Target, a DUF386 domain-containing protein from Lentisphaerota: MIYDNWENLIKYSALMPDAIAVIEKFMAAVTAETPSGSYPLIGNEVKASVFDSKTNPLEKGVFEIHRQYMDLQTMLIGEEINYCRVTSNGLKPTMEFDVEKDYQLFGVDLSGAAKLLLKRNCFVIYFPEEAHLTSSTVNGESQTIKKIVFKIRYQN

Starting design, a 68-residue minibinder: MKKEEKLAKIERLISKANEKLEKKIEELKKVKNGNKKKAKDIIEDILIIITVAIIGVGLILKEIKEEQ

Modelled complex:
């Protein structure tokens, strides 16, 4: 898991240079008017998803993992709390892993979880198998958000 | 959202994309001859602005079509 200020994104270019380059260009191109939906960027390697939604109370949250793709998450509008764990170990799965959609869901257990504030000036990268619970309320108040999730194909 | 509101959103999307494109075109005009790397980078910026706008308009038009 990488959590950093947006201005530091360039420091991670050696990990995924084509992905980081197109992500920076996508963020410069989007506006508040960009509708929610899927924006393919590099074939099956990089895709952006734009979400218009609201933050949720923690009790409505679920942990999830991916295996084929990494997430790079940031906000265009508003803020949210993310909880993340190094692995899904000790979490109770609520479904079998979905190979087609590349995810598995788990029940909430915050033991050993990191708490992150996600907003426009920062980003988080979740690697495969890192369990994350996203879009939780900040200070208990639901707010309207515009969130961007990049899916980046993971090698090995 | 009403059809008229969705069409107004398309107009704003196109207007904002045009503002970004005008700035990038001016940057491209200022690139010195022979600086192919800088020119390529700006052209890629232009292409992504167009792509985001086209997909965005397409998504709104699909919403309008589905409500017919």
């Amino acid at each position: 898991m990488i959590y950093d200020n947006w201005e530091n994104l360039i420091k991670y270019s050696a990990l995924m240079p084509d992905a980081i380059a197109v992500i920076e260009k996508f963020m410069a191109a989007v506006t508040a008017e960009t509708p929610s939906g899927s924006y393919p960027l590099i074939g099956n390697e990089v895709k952006a998803s734009v979400f218009d939604s609201k933050t949720n109370p923690l009790e409505k949250g679920v942990f999830e993992i991916h295996r084929q793709y990494m997430d790079l998450q940031t906000m265009l509008i508003g803020e949210e709390i993310n909880y993340c764990r190094v692995t899904s170990n000790g979490l109770k799965p609520t479904m079998e892993f979905d190979v087609e959609k590349d995810y598995q869901l788990f029940g909430v257990d915050l033991s050993g979880a990191a708490k992150l504030l996600l907003k426009r000036n920062c980003f988080v990268i979740y690697f495969p198998e890192e369990a994350h619970l996203t879009s939780s309320t900040v200070n208990g108040e639901s707010q309207t958000i515009k969130k961007i999730v990049f899916k980046i194909r993971y090698q090995n | 959202m009403k059809k008229e509101e969705k069409l107004a959103k398309i107009e704003r999307l196109i207007s904002k994309a045009n503002e970004k494109l005008e700035k990038k075109i001016e940057e491209l005009k200022k690139v010195k001859n022979g600086n192919k790397k800088k020119a390529k980078d700006i052209i890629e910026d232009i292409l992504i602005i167009i792509t985001v706008a086209i997909i965005g308009v397409g998504l709104i038009l699909k919403e309008i079509k589905e409500e017919q």

The site ran from a target helix (A21 to A29), through a loop (V30 to S36), into a strand (G37 to L41). The binder's first helix lay along the loop and the end of the target helix. Its second helix placed acidic side chains around target K25 and nonpolar ones against F26, A29, P35 and Y39. All structures and outcomes here were computed rather than measured, with effects on binding inferred from how the modelled complexes scored.

## Step 1: L13->Y and K20->M

The paired swaps L13->Y and K20->M were far inferior by the score. Binder L13 had touched target P35, and the tyrosine spread across E33, T34 and P35. Methionine rested on target A29 and T31 but could not keep lysine's hydrogen bond to the A28 backbone. That loss may have mattered, though neither swap was tested alone.

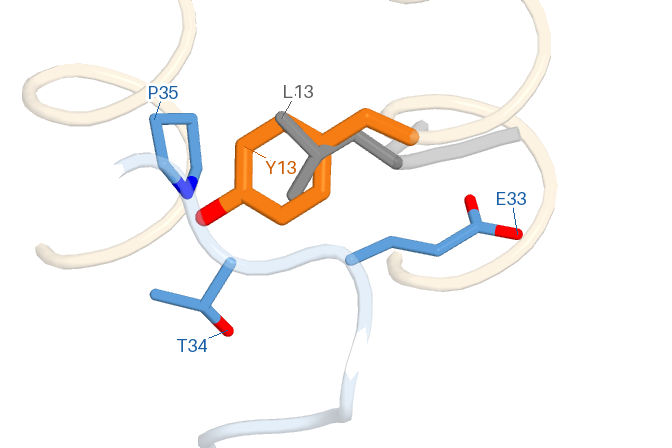
L13->Y beside target E33, T34 and P35, with the old side chain gray, the new one orange and target residues blue. These views use one predicted model apiece and draw its polar contacts as dashes; only those that persist from model to model count as bonds in the text.

## Step 2: K9->E

K9->E underperformed the starting design in silico. The lysine had lain against target E33, whereas glutamate found no lasting contact. Repulsion between the two acids was a plausible cause.

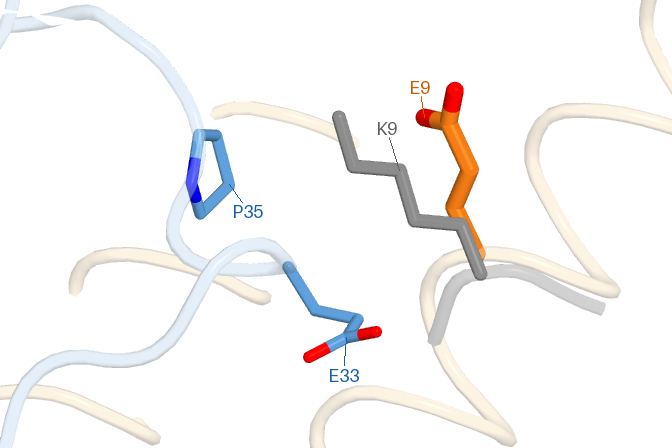
K9->E with target E33 and P35.

## Step 3: R12->K

R12->K left the score essentially level. Like arginine, lysine leaned on target E33 and formed a salt bridge with it, so either positive side chain seemed to serve. The baseline kept R12.

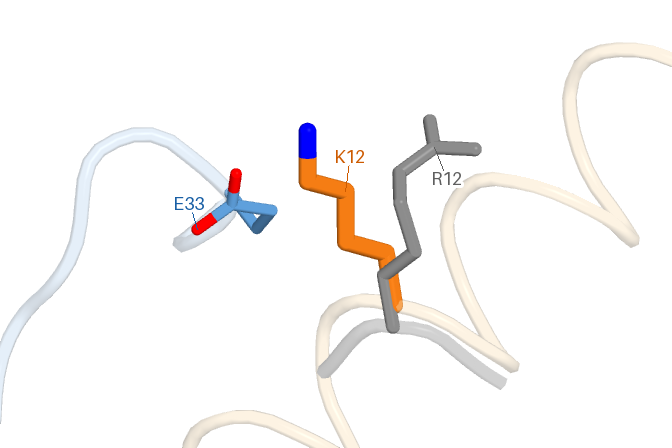
R12->K with target E33.

## Step 4: K9->Q

With K9->Q, the design was more likely to bind, by the model. Where lysine had only rested against target E33, the glutamine amide made a hydrogen bond to its backbone. This more specific link apparently outweighed the loss of binder L13's contact with target P35. Q9 entered the baseline.

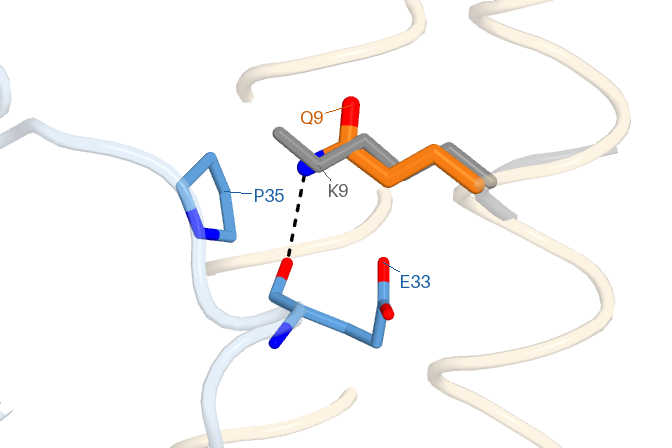
K9->Q near target E33 and P35.

## Step 5: E44->L and I60->V

Together, E44->L and I60->V performed on a par with the baseline in silico. Leucine lay against target K25 as glutamate had, and the smaller valine still reached target P35. Binder L13 regained P35 and binder D45 settled against K25, to no net benefit. Neither swap was kept.

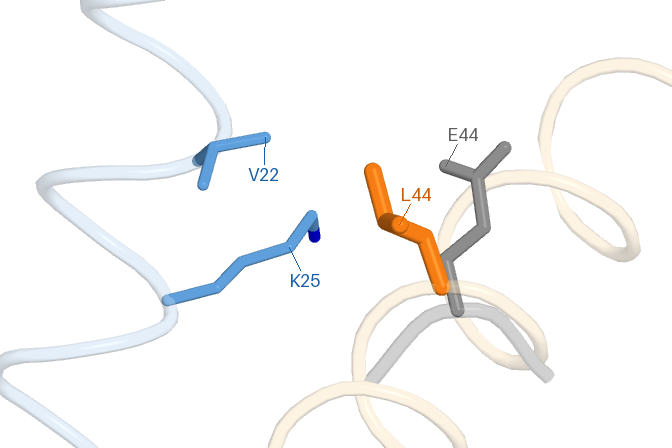
E44->L with target V22 and K25.

## Step 6: G56->S

G56->S made no clear difference to the score. Glycine had only grazed target P35 and Y39, while serine sat against the proline and hydrogen-bonded to the tyrosine. Binder K20 traded its packing on target A29 for a backbone hydrogen bond, and binder I48 reached target V22. The added contacts did not register as a gain, and the baseline stood.

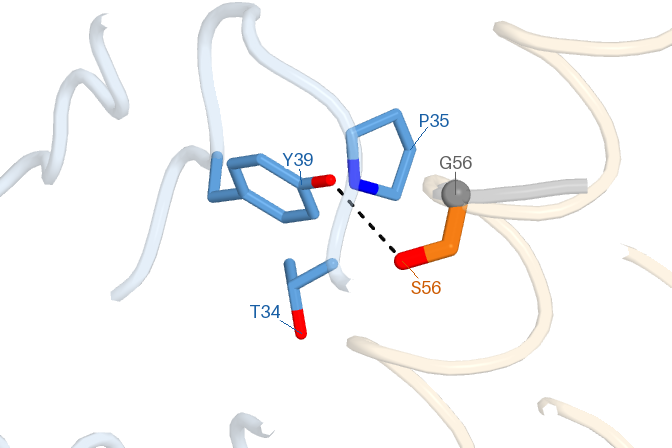
G56->S among target T34, P35 and Y39.

## Step 7: K16->N

After K16->N, the model found binding about as likely as before. Lysine had been only brushing target T31 in the baseline, and the shorter asparagine rested on it more fully. This contact seemed to count for little, and K16 stayed.

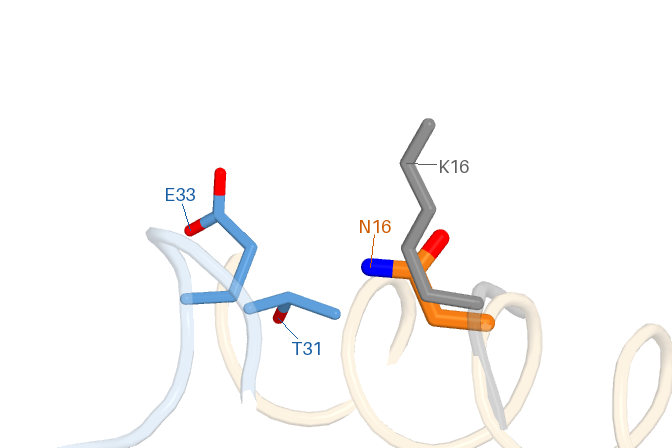
K16->N near target T31 and E33.

## Step 8: K2->S and Q9->R

The combination of K2->S and Q9->R matched the baseline in silico. Binder position 2 stayed clear of the target with either residue. Arginine preserved the hydrogen bond to the target E33 backbone, added a salt bridge, and lay against E33 and P35. It also came close to target K146, whose like charge may have cancelled those gains. The pair was dropped.

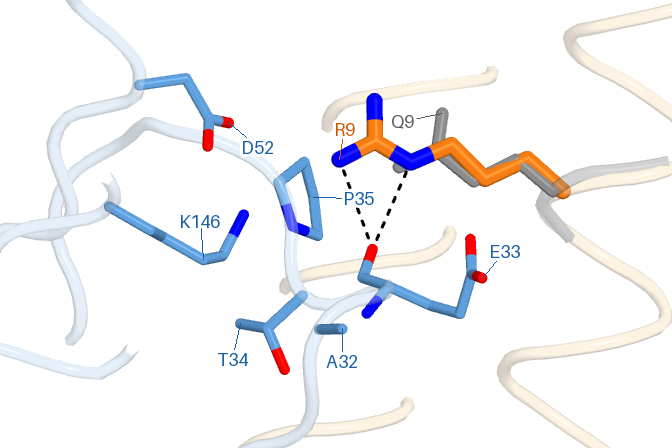
Q9->R with target A32, E33, T34, P35, D52 and K146.

## Step 9: I48->W

I48->W was neither superior nor inferior by the score. Isoleucine had touched target K25, and the large indole extended to target V22 and L41 as well, while binder E44 lost its contact with K25. There was evidently room for bulk here but no clear reward for it, so I48 remained.

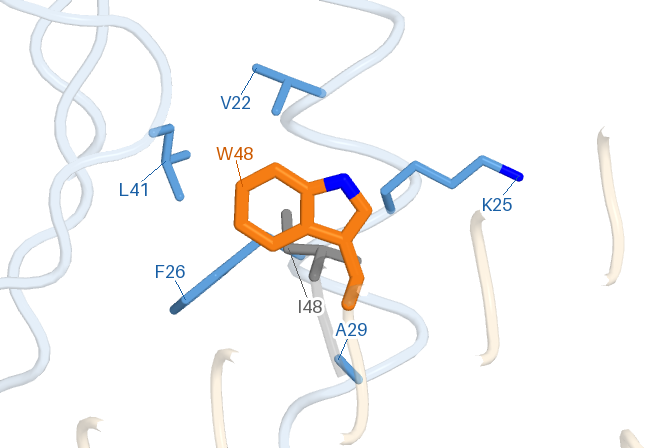
I48->W with target V22, K25, F26, A29 and L41.

## Step 10: D45->E and L59->F

Swapping in D45->E and L59->F made binding less likely, by the model. The longer acid at 45 touched target K25 but lost aspartate's salt bridge. Binder E44 picked up such a bridge, and binder D41 lost its backbone hydrogen bond to K25. Phenylalanine kept leucine's contacts with target P35 and Y39 and added G37 and S38. This step alone could not assign the loss to either swap.

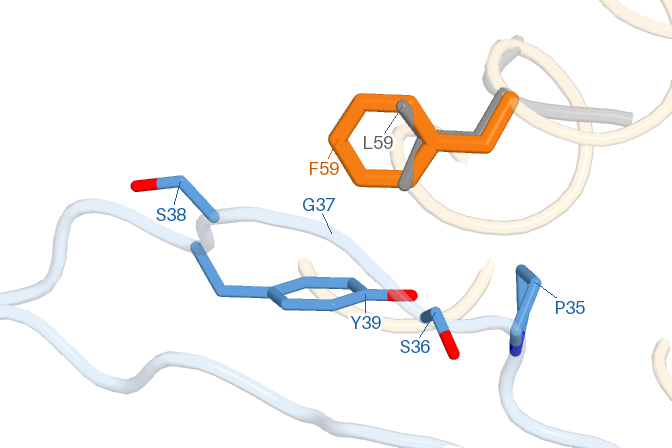
L59->F along target P35, S36, G37, S38 and Y39.

## Step 11: E44->L and G56->S

E44->L and G56->S, made together, outperformed the baseline in silico. Leucine now covered target V22 as well as K25, offering a nonpolar partner to the valine and to the lysine's hydrocarbon stem. Serine again met target P35 and hydrogen-bonded to Y39, and binder K20 again gained a hydrogen bond to the target A29 backbone.

G56->S had been neutral alone, as had E44->L alongside I60->V, so the benefit may have needed both. Both were carried forward.

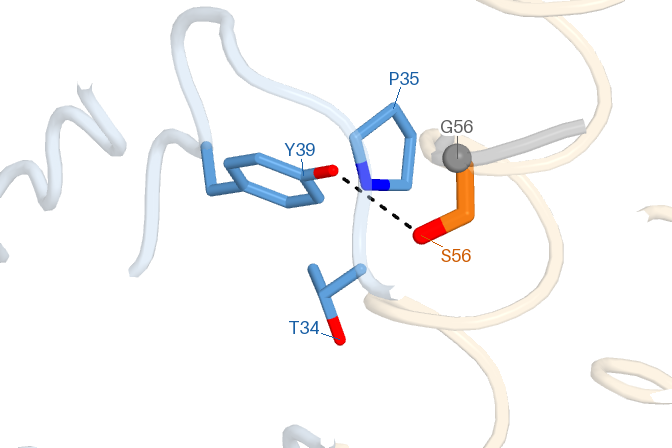
G56->S with target T34, P35 and Y39.

## Step 12: V52->I

V52->I proved inferior by the score. Isoleucine touched the same target residues as valine, F26 and A29, but binder K20 lost its hydrogen bond to the target A28 backbone. The extra carbon may have crowded a snug fit and shifted the neighbouring helix.

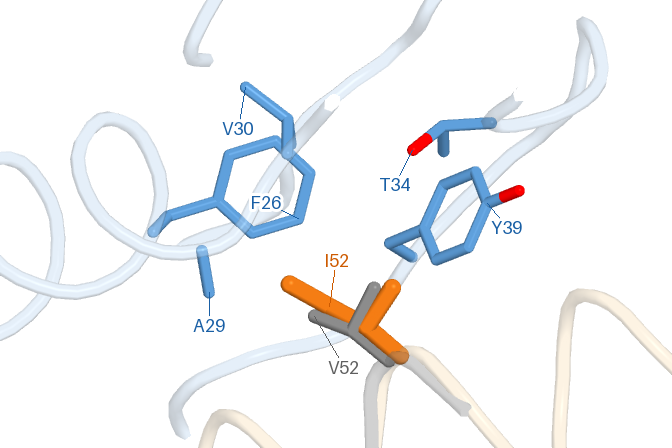
V52->I among target F26, A29, V30, T34 and Y39.

## Step 13: I55->M

With I55->M, the design underperformed in silico. Methionine kept isoleucine's contact with target Y39 and also reached P40, so the contacts did not explain the decline. A flexible chain may simply have cost more to hold in place than a branched one.

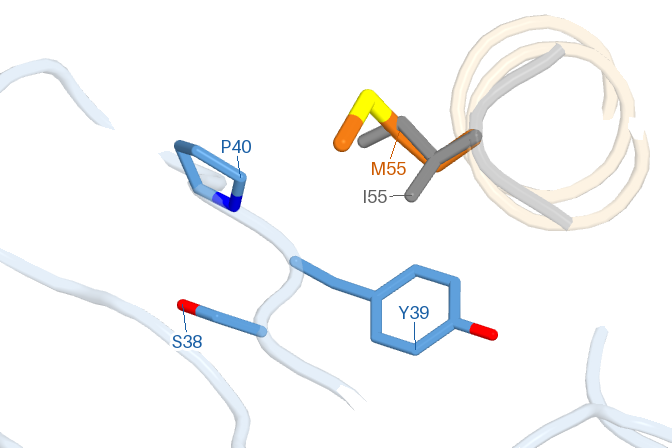
I55->M beside target S38, Y39 and P40.

## Step 14: L59->F

L59->F, this time alone, left the design less likely to bind, by the model. The ring retained leucine's contacts with target P35 and Y39 and added G37, but perhaps fitted the end of the loop less well. The result suggested that this swap had contributed to the loss in step 10.

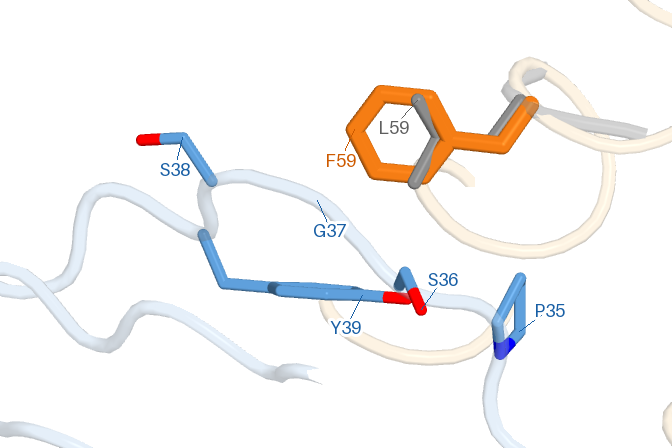
L59->F with target P35, S36, G37, S38 and Y39.

## Step 15: R12->F

The R12->F variant was inferior to the baseline by the score. Phenylalanine still leaned on target E33 but could not form arginine's salt bridge. Since lysine had been tolerated earlier, positive charge seemed to be what this position supplied.

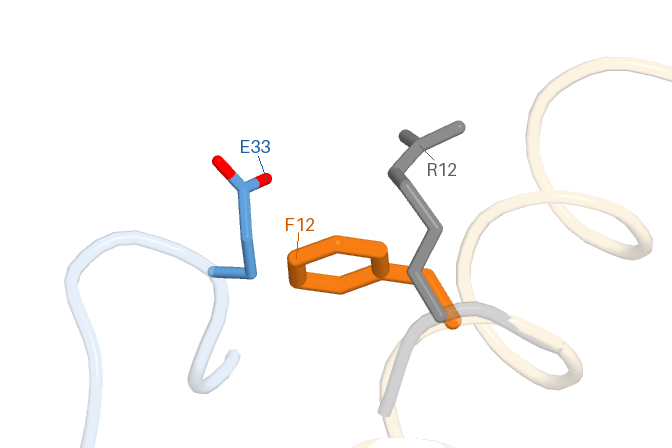
R12->F beside target E33.

## Step 16: Q9->N

Q9->N underperformed in silico. Asparagine carries the same amide as glutamine on a chain one carbon shorter. It lost the hydrogen bond to the target E33 backbone and held no other contact, probably for lack of reach.

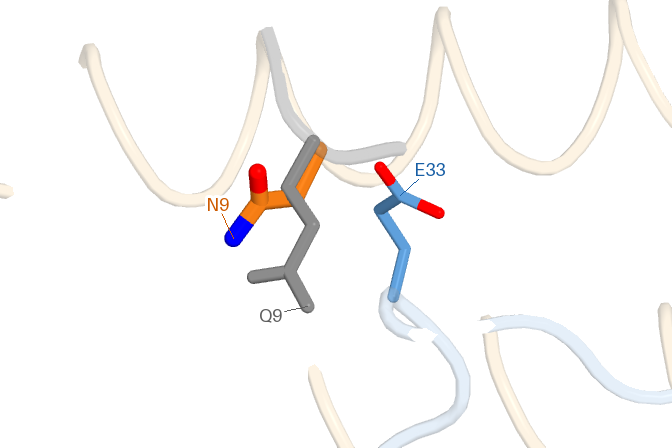
Q9->N with target E33.

## Step 17: Q9->L

For Q9->L, the modelled likelihood of binding was little changed. Leucine replaced the backbone hydrogen bond with nonpolar contact on target E33. Binder K16 gained a salt bridge to E33, while binder R12 no longer lay against it. The rearrangement may have compensated for the missing bond, and Q9 was retained.

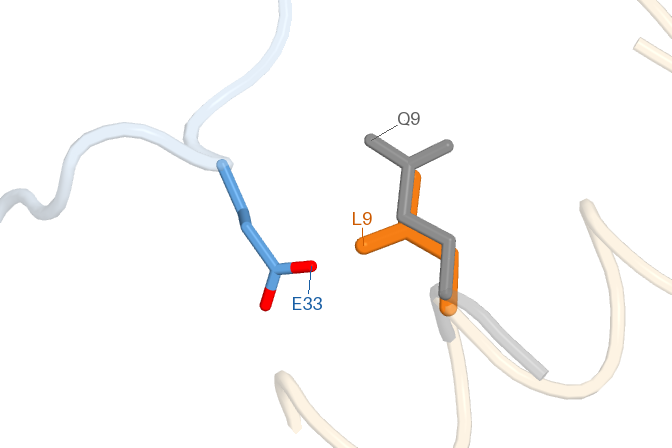
Q9->L with target E33.

## Step 18: D45->S

D45->S was superior by the score. Serine still touched target K25 but gave up aspartate's salt bridge, and binder D41 lost its backbone hydrogen bond to K25, so the contacts did not account for the gain. With D41 still pairing with that lysine, a second acid may have been redundant and costly to strip of water. S45 joined the baseline.

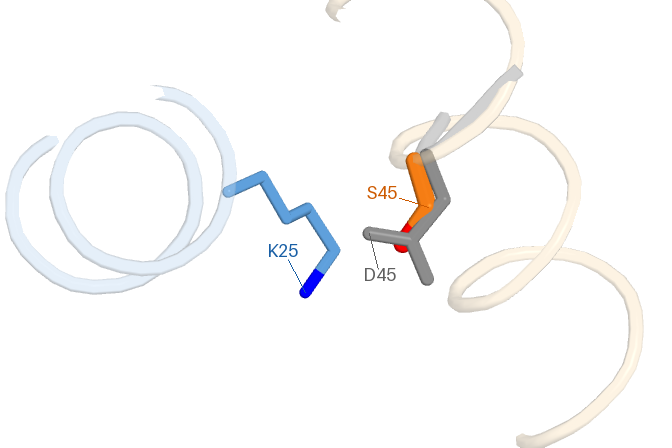
D45->S beside target K25.

## The final design

The best design overall carried K9->Q, E44->L, D45->S and G56->S. It outperformed the starting design in silico by a wide margin, and its interface was predicted with confidence.

Final sequence: MKKEEKLAQIERLISKANEKLEKKIEELKKVKNGNKKKAKDIILSILIIITVAIISVGLILKEIKEEQ

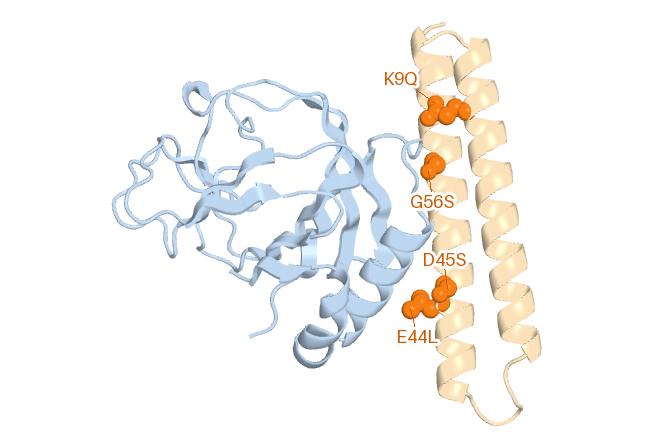
The final complex, with the target pale blue, the binder pale orange and side chains that differ from the start as orange spheres.

## What the target wants

Around target E33, the predictions favored a positive side chain at binder position 12 and glutamine at 9, bonded to the loop's backbone. Leucine at 9 did about as well, as did arginine in a paired swap, but glutamate and the short asparagine were worth avoiding. Binder K20 bonded to the backbone of target A28 and A29, and both variants that lost the A28 bond fell back.

Around target K25, the preferred arrangement was a single salt bridge from binder D41, with a small, neutral serine at 45 and nonpolar side chains at 44 and 48. Leucine at 44, reaching target V22, helped in company with serine at 56, which met target P35 and Y39.

On the nonpolar patch of target F26, A29, P35 and Y39, the predictions favored compact aliphatic residues: binder V52, I55 and L59, with I60 alongside. Isoleucine at 52, methionine at 55 and phenylalanine at 59 all fared worse, so added bulk or reach was best avoided there, even when it touched more of the target.